# Designing a nanobody against an asymmetrical bis(5'-nucleosyl)-tetraphosphatase

Target, bis(5'-nucleosyl)-tetraphosphatase [asymmetrical] from the Patescibacteria group: MRKIISAGVIIFRRTREGLKFLLLYHGRNYWNFPKGKIEAGERSWQSALREVREETGLKASELKFIENFKAYERFMFRHGKERVFKIVILYLAETKQPRIAVSWEHEGYGWFTYNEAKKVLSQYHENTKILTTAYDFLKKK

Starting nanobody, numbered sequentially like the target: QVQLVESGGGLVQAGGSLRLSCAASGSISDIIITGWYRQAPGKQRELVAAILIDGFTVYADSVKGRFTLSRDNAKNTVYLQMNSLKPEDTAVYYCNVGLVDDYWGQGTQVTVSS

Predicted starting complex, target first:
């Protein structure tokens, strides 16, 4: 069994319709948070910032990180005969920038209310649980 | 930097039990996942079990139901309880903490006699 570690950010906006969360479309009905593999010499938050910039065009100056929040996405899959355990460390950040410049590797993006994002992520219980954790964290303040 | 100290290996009869320990020290704030690997002579090193900082655990199919991970956060120590041991479990067991720069223990020998 192999292990892969990635980092990413749950990005939200405050709108007149309430909180909206950014999801990126990867094709084949697969939506997820912006994320990627941690590179050598990077701390997980540095990797998260770099991946957000690469995948969404959002600069560090356009993100306000929410203190004391971390979540972990985890899943297992098979690559050939080898099982792979993947974990993603997820931060939480606010942006006021609604316009996303998705990388050529992604087919699109969306800003979703909490209920919409739950439906979009419903095939992936781990991601739905993470979204709910972030939403509940934001409501406490 | 993180330092890892393994202990608890040894010789045991088939059907017996051992408890391995991995104590972490140093700059441990970035330890997200701790794993146990094993390597038998002439074989590739394989991941046996892993525990996340939030307590989630994963096991290789060959040890599921027999091996149990646990953690003592006060001591920064992860334990591998190995029950119903088989000769096929004979290997050097390595503790590993997974981040970009993985840290490894020196290894502890587990030998299961028939």
């Amino acid at each position: 069994m192999r292990k892969i570690i990635s980092a990413g950010v749950i990005i939200f906006r405050r709108t007149r319709e309430g909180l909206k969360f950014l999801l990126l479309y990867h094709g084949r009905n697969y939506w997820n948070f912006p994320k990627g593999k941690i590179e050598a010499g990077e701390r997980s938050w540095q990797s998260a910032l770099r991946e957000v910039r690469e995948e969404t065009g959002l600069k560090a100056s356009e993100l306000k990180f929410i203190e004391n929040f971390k979540a972990y996405e985890r899943f297992m899959f098979r690559h050939g005969k080898e099982r792979v355990f993947k974990i993603v460390i997820l931060y939480l950040a606010e942006t006021k920038q609604p316009r996303i410049a998705v990388s050529w590797e992604h087919e699109g993006y969306g800003w979703f209310t909490y209920n919409e994002a739950k439906k979009v992520l419903s095939q992936y219980h781990e991601n739905t649980k993470i979204l709910t954790t972030a939403y509940d964290f934001l409501k406490k303040k | 930097q993180v330092q890892l100290v393994e202990s608890g290996g040894g010789l045991v009869q088939a059907g017996g039990s051992l408890r391995l320990s991995c104590a972490a020290s140093g700059s441990i704030s970035d330890i997200i996942i701790t794993g146990w690997y094993r390597q038998a002579p002439g074989k590739q090193r394989e991941l046996v079990a892993a525990i996340l900082i939030d307590g989630f655990t994963v096991y290789a199919d060959s040890v599921k139901g027999r091996f149990t991970l646990s953690r003592d956060n006060a001591k920064n120590t992860v334990y591998l309880q190995m029950n119903s041991l088989k000769p096929e479990d004979t290997a050097v067991y390595y503790c590993n903490v997974g981040l970009v720069d993985d840290y490894w223990g020196q290894g502890t020998q587990v030998t299961v006699s028939s």

All structures and binding changes here are computational predictions, not measurements.

## 1. I33→L

If we introduce I33→L in CDR1, should we expect the binder to improve?

Yes, improvement is expected. The binder's I33 only grazes target K3, I5 and F85, whereas leucine rests against K3 and I87, perhaps because branching farther from the backbone suits these strands. Binder D61 also gains a salt bridge to target R78. This variant becomes the parent, the design that further changes build on.

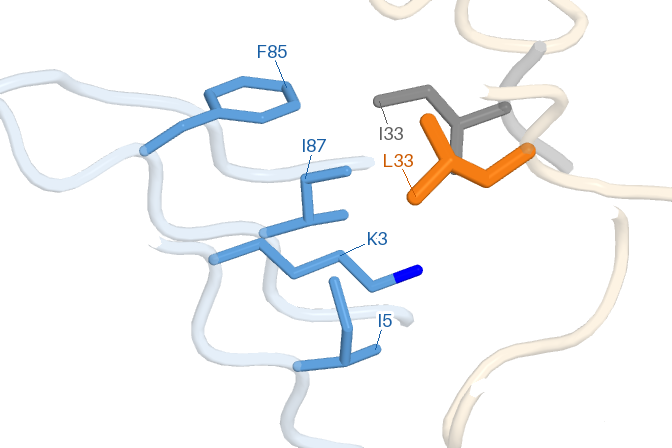
I33→L beside target K3, I5, F85 and I87, with the old side chain gray, the new one orange and target residues blue. Dashes in these pictures mark polar contacts in a single prediction; only those that persist from model to model count as bonds in the text.

## 2. L33→Q + F56→E + Y59→D

I need a binder at least as good as the parent. Does L33→Q + F56→E + Y59→D clear that bar?

No, it is predicted to fall far short, with no reliable docking arrangement. In the parent, L33 touches target K3 and I87, CDR2's F56 lies against R74 and F85, and Y59 makes a backbone hydrogen bond to R83. Polar replacements probably spoil the hydrophobic packing, though their effects cannot be separated here.

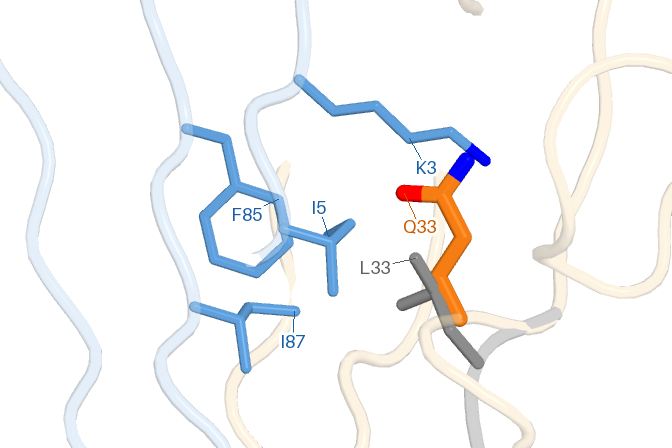
L33→Q overlaid on the parent's pose, with target K3, I5, F85 and I87.

## 3. L99→R

Would the nanobody bind better or worse after L99→R in CDR3?

Worse, according to the prediction. Leucine nestles among target I5, I38, S44 and I89, and arginine trades those contacts for a hydrogen bond to the backbone of E42. This largely hydrophobic patch seems to need a nonpolar partner, so the parent keeps leucine.

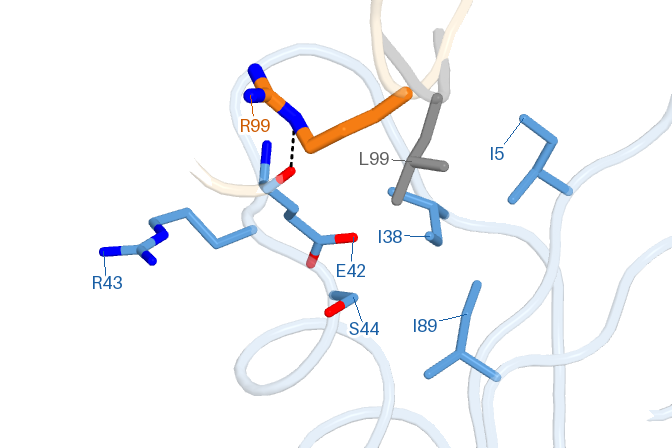
L99→R with target I5, I38, E42, R43, S44 and I89.

## 4. V58→G

Should we expect an improvement from V58→G in CDR2?

Yes, the model favors it. Valine presses on target M1, M76 and F85, which glycine hardly reaches. However, binder L47 gains a backbone-to-backbone hydrogen bond with M1, and L33 shifts from target I87 to I5 and F85. Removing the side chain may let the surfaces settle together. G58 is carried forward.

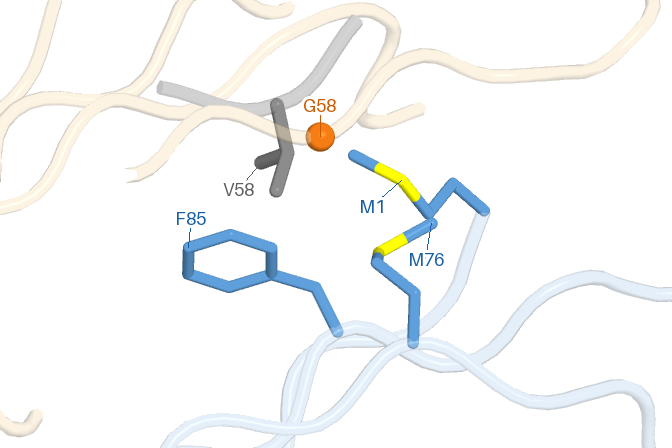
V58→G with target M1, M76 and F85.

## 5. D54→Q

Is a variant with D54→Q in CDR2 at least as good as the parent?

No, its predicted binding falls short. Aspartate forms a salt bridge with target R74. Neutral glutamine leans on target Y72 instead, while binder I53 loses its own contact with that ring. The charge pair appears to be worth more than the new packing, and D54 stays.

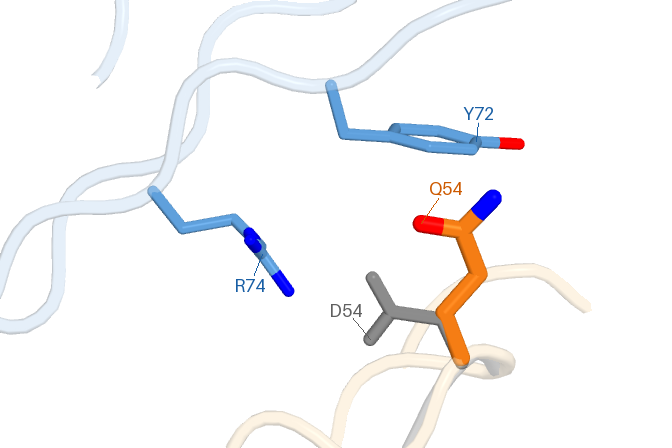
D54→Q with target Y72 and R74.

## 6. A50→V + G58→L

Would the nanobody bind better or worse after A50→V + G58→L, both in CDR2?

Much worse, the model suggests. Binder position 50 touches target F85 either way, and L58 adds packing against M76 and F85. Yet binder L47 loses its hydrogen bond to target M1 and its contact with K3, and L33 leaves F85. The added bulk may prop the interface open, though either change could be responsible. Neither is kept.

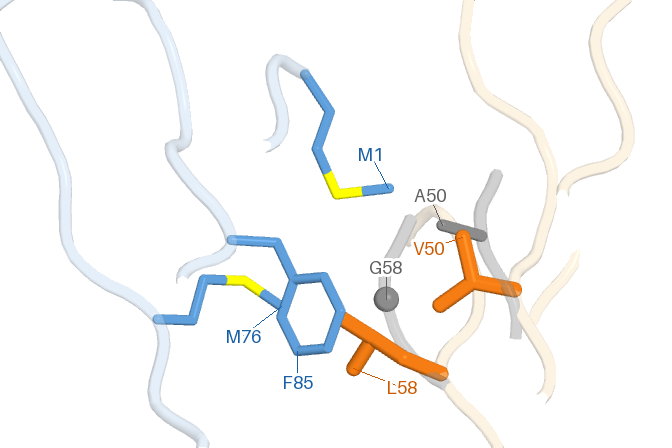
A50→V + G58→L with target M1, M76 and F85.

## 7. S29→A + L33→V + T34→R

If we introduce S29→A + L33→V + T34→R in CDR1, should the binder improve?

Yes, a gain is predicted, and all three changes enter the parent. The contacts do little to explain it. Binder positions 29 and 34 have no lasting target contact before or after, and V33 merely brushes K3, I5, F85 and I87, where leucine sat against I5 and F85. Binder I32 does regain contact with target I89, but no single change can be credited.

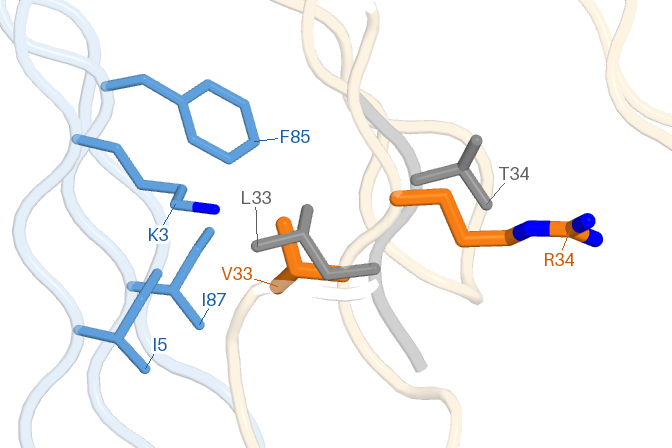
L33→V + T34→R with target K3, I5, F85 and I87.

## 8. L52→M + D54→Y

With the parent as the bar, does L52→M + D54→Y in CDR2 clear it?

No, it is expected to miss by a wide margin, and the model finds no convincing bound arrangement. The parent's L52 fits against target Y72, R74 and I87, while D54 pairs with R74. Tyrosine cannot supply that charge, which echoes D54→Q, but the longer, more flexible methionine may contribute too. The parent stands.

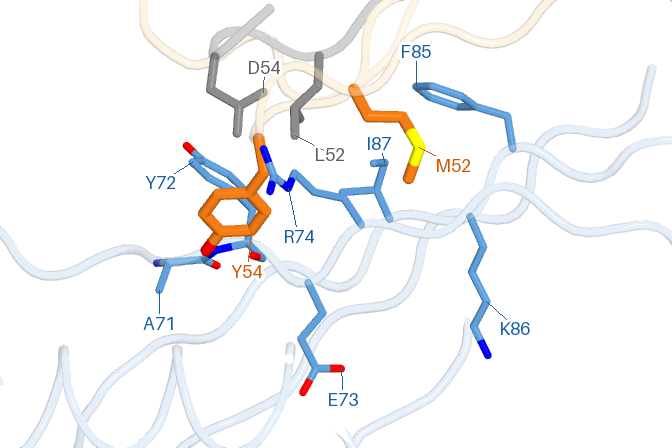
L52→M + D54→Y overlaid on the parent's pose, with target Y72, R74, F85 and I87.

## 9. G58→A

Would the nanobody bind better or worse after G58→A?

Worse, in the model. Alanine restores the packing on target M1, M76 and F85 that glycine mostly lacks, but binder F56 loses its contacts with target F75, M76 and I87. Even a methyl group may disturb the neighboring ring's fit. Glycine stays, having also outperformed valine and the variant containing leucine.

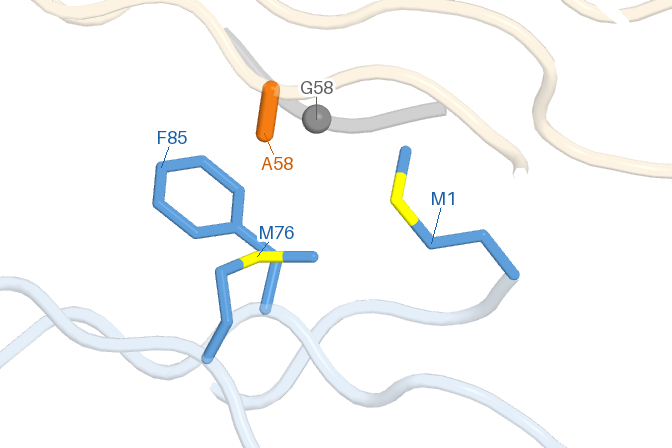
G58→A with target M1, M76 and F85.

## 10. D30→L + I32→V + L52→I

Can we expect D30→L + I32→V + L52→I, across CDR1 and CDR2, to improve the binder?

No, expect a decline. Binder D30 has a salt bridge to target R43, which leucine scarcely contacts. V32 keeps isoleucine's partners, target Y72 and I89, while I52 retains Y72, R74 and I87 and adds F85. The lost charge pair is a plausible cause, though it is not tested alone. The parent is unchanged.

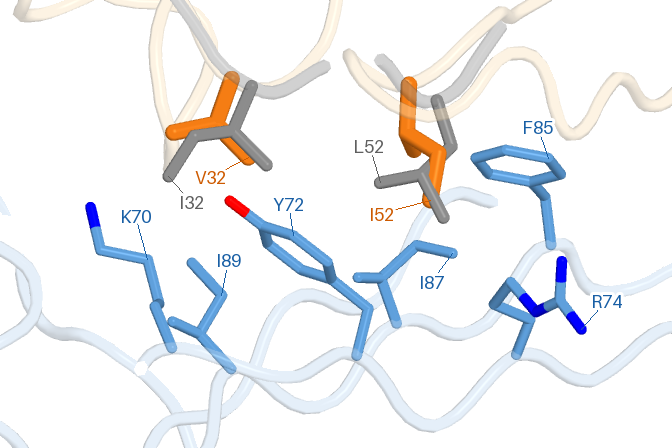
I32→V + L52→I with target Y72, R74, F85, I87 and I89.

## 11. Y59→L

I want to at least equal the parent. Does Y59→L in CDR2 manage that?

Yes, it is predicted to roughly match it. Both residues make a backbone hydrogen bond to target R83, which probably explains why the side chain matters little in this swap. With no clear gain, the parent keeps Y59.

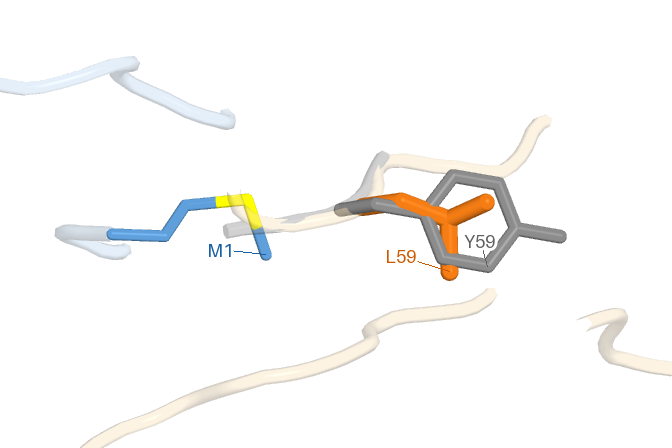
Y59→L with target M1.

## 12. F56→E

Is binding better or worse with F56→E alone?

Far worse, by prediction, and no dependable pose emerges. The parent's ring spans target R74, F75, M76, F85 and I87. Glutamate might in principle pair with R74, but it removes a broad nonpolar surface and brings charge to a mostly hydrophobic site. F56 is retained.

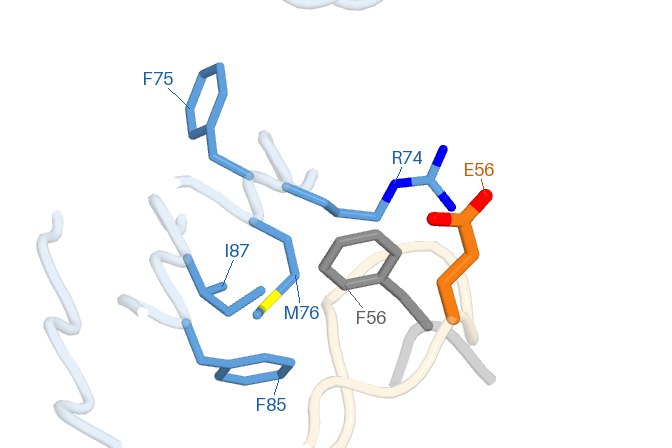
F56→E overlaid on the parent's pose, with target R74, F75, M76, F85 and I87.

## 13. I32→D + L99→F

If we introduce I32→D + L99→F, should we expect a better binder?

Yes, improvement is expected. Aspartate preserves isoleucine's contacts with target Y72 and I89, and adds a salt bridge to K70 and a hydrogen bond to Y72. Phenylalanine covers target I5, I38 and I89 as leucine does, and reaches S44 as well. Either or both could account for the gain, and both join the parent.

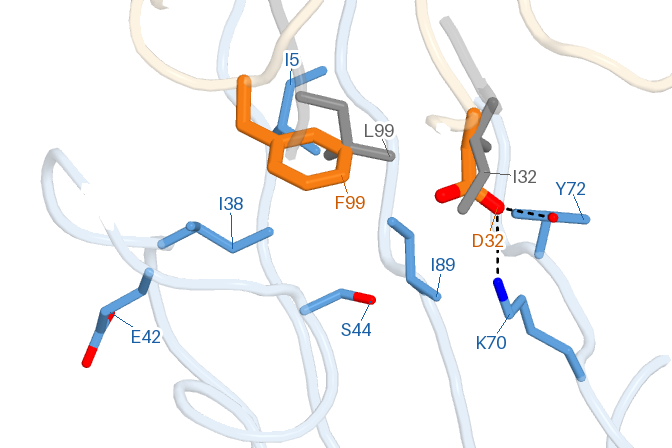
I32→D + L99→F with target I5, I38, S44, K70, Y72 and I89.

## 14. F56→L + F99→R

Does F56→L + F99→R hold its own against the parent?

No, it is computed to fall far behind, without a trustworthy pose. The variant removes the binder's ring from the target patch around M76 and F85, and another from the patch formed by I5, I38 and I89. Arginine at 99 was already unfavorable as a replacement for leucine, but the blame cannot be divided here. The parent keeps both rings.

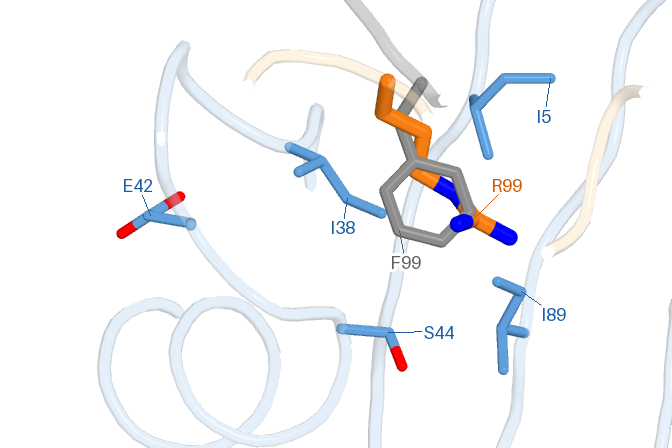
F99→R overlaid on the parent's pose, with target I5, I38, E42, S44 and I89.

## 15. F56→L

Would the nanobody bind better or worse after F56→L alone?

Much worse, the prediction says. Leucine holds on to target R74 but loses F75, M76, F85 and I87, and binder K64 no longer rests on target R83. Being hydrophobic is apparently not enough at this position, where the ring's size and flat shape seem to matter. F56 stays.

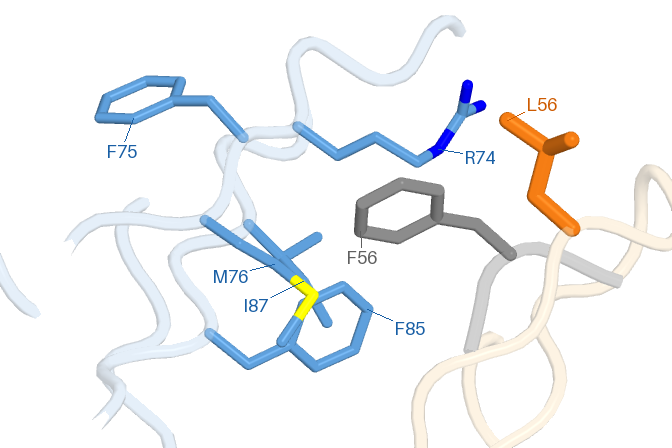
F56→L with target R74, F75, M76, F85 and I87.

## What does this target want from a binder?

The best design is variant 13, which differs from the start by S29→A + I32→D + I33→V + T34→R + V58→G + L99→F. It is predicted to bind far better than the starting nanobody, with a confidently modelled interface.

Its sequence: QVQLVESGGGLVQAGGSLRLSCAASGSIADIDVRGWYRQAPGKQRELVAAILIDGFTGYADSVKGRFTLSRDNAKNTVYLQMNSLKPEDTAVYYCNVGFVDDYWGQGTQVTVSS

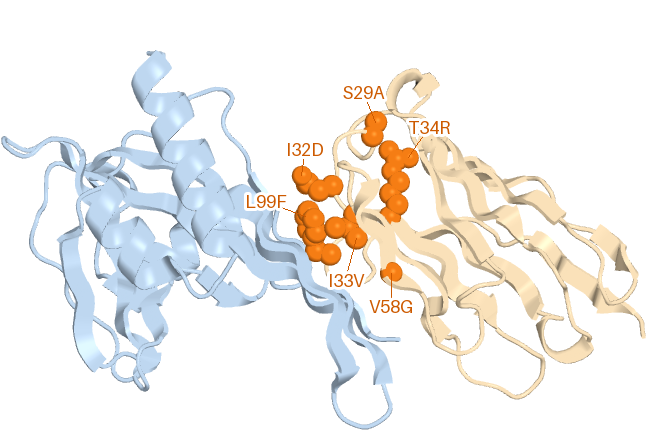
The whole final complex, with the target pale blue, the binder pale orange and side chains that differ from the start as orange spheres.

The predictions favor large nonpolar side chains on two target patches. Binder F56 covers the strands around M76, F85 and I87, with L52 alongside, and neither leucine nor glutamate substitutes for it. Binder position 99 suits leucine or phenylalanine against I5, I38 and I89.

They also favor acidic residues facing the target's basic ones. The support is clearest for binder D54 opposite R74. D32 opposite K70 arrived with another change, and D61 opposite R78 was never varied.

Binder position 58 does best as glycine, which seems to leave room for F56 and for the backbone of L47 to meet target M1. Position 59 binds through its backbone and tolerates tyrosine or leucine.

The predictions argue against charge on either hydrophobic patch, neutralizing D54, shrinking F56, or adding a side chain at 58, even one that makes contacts of its own.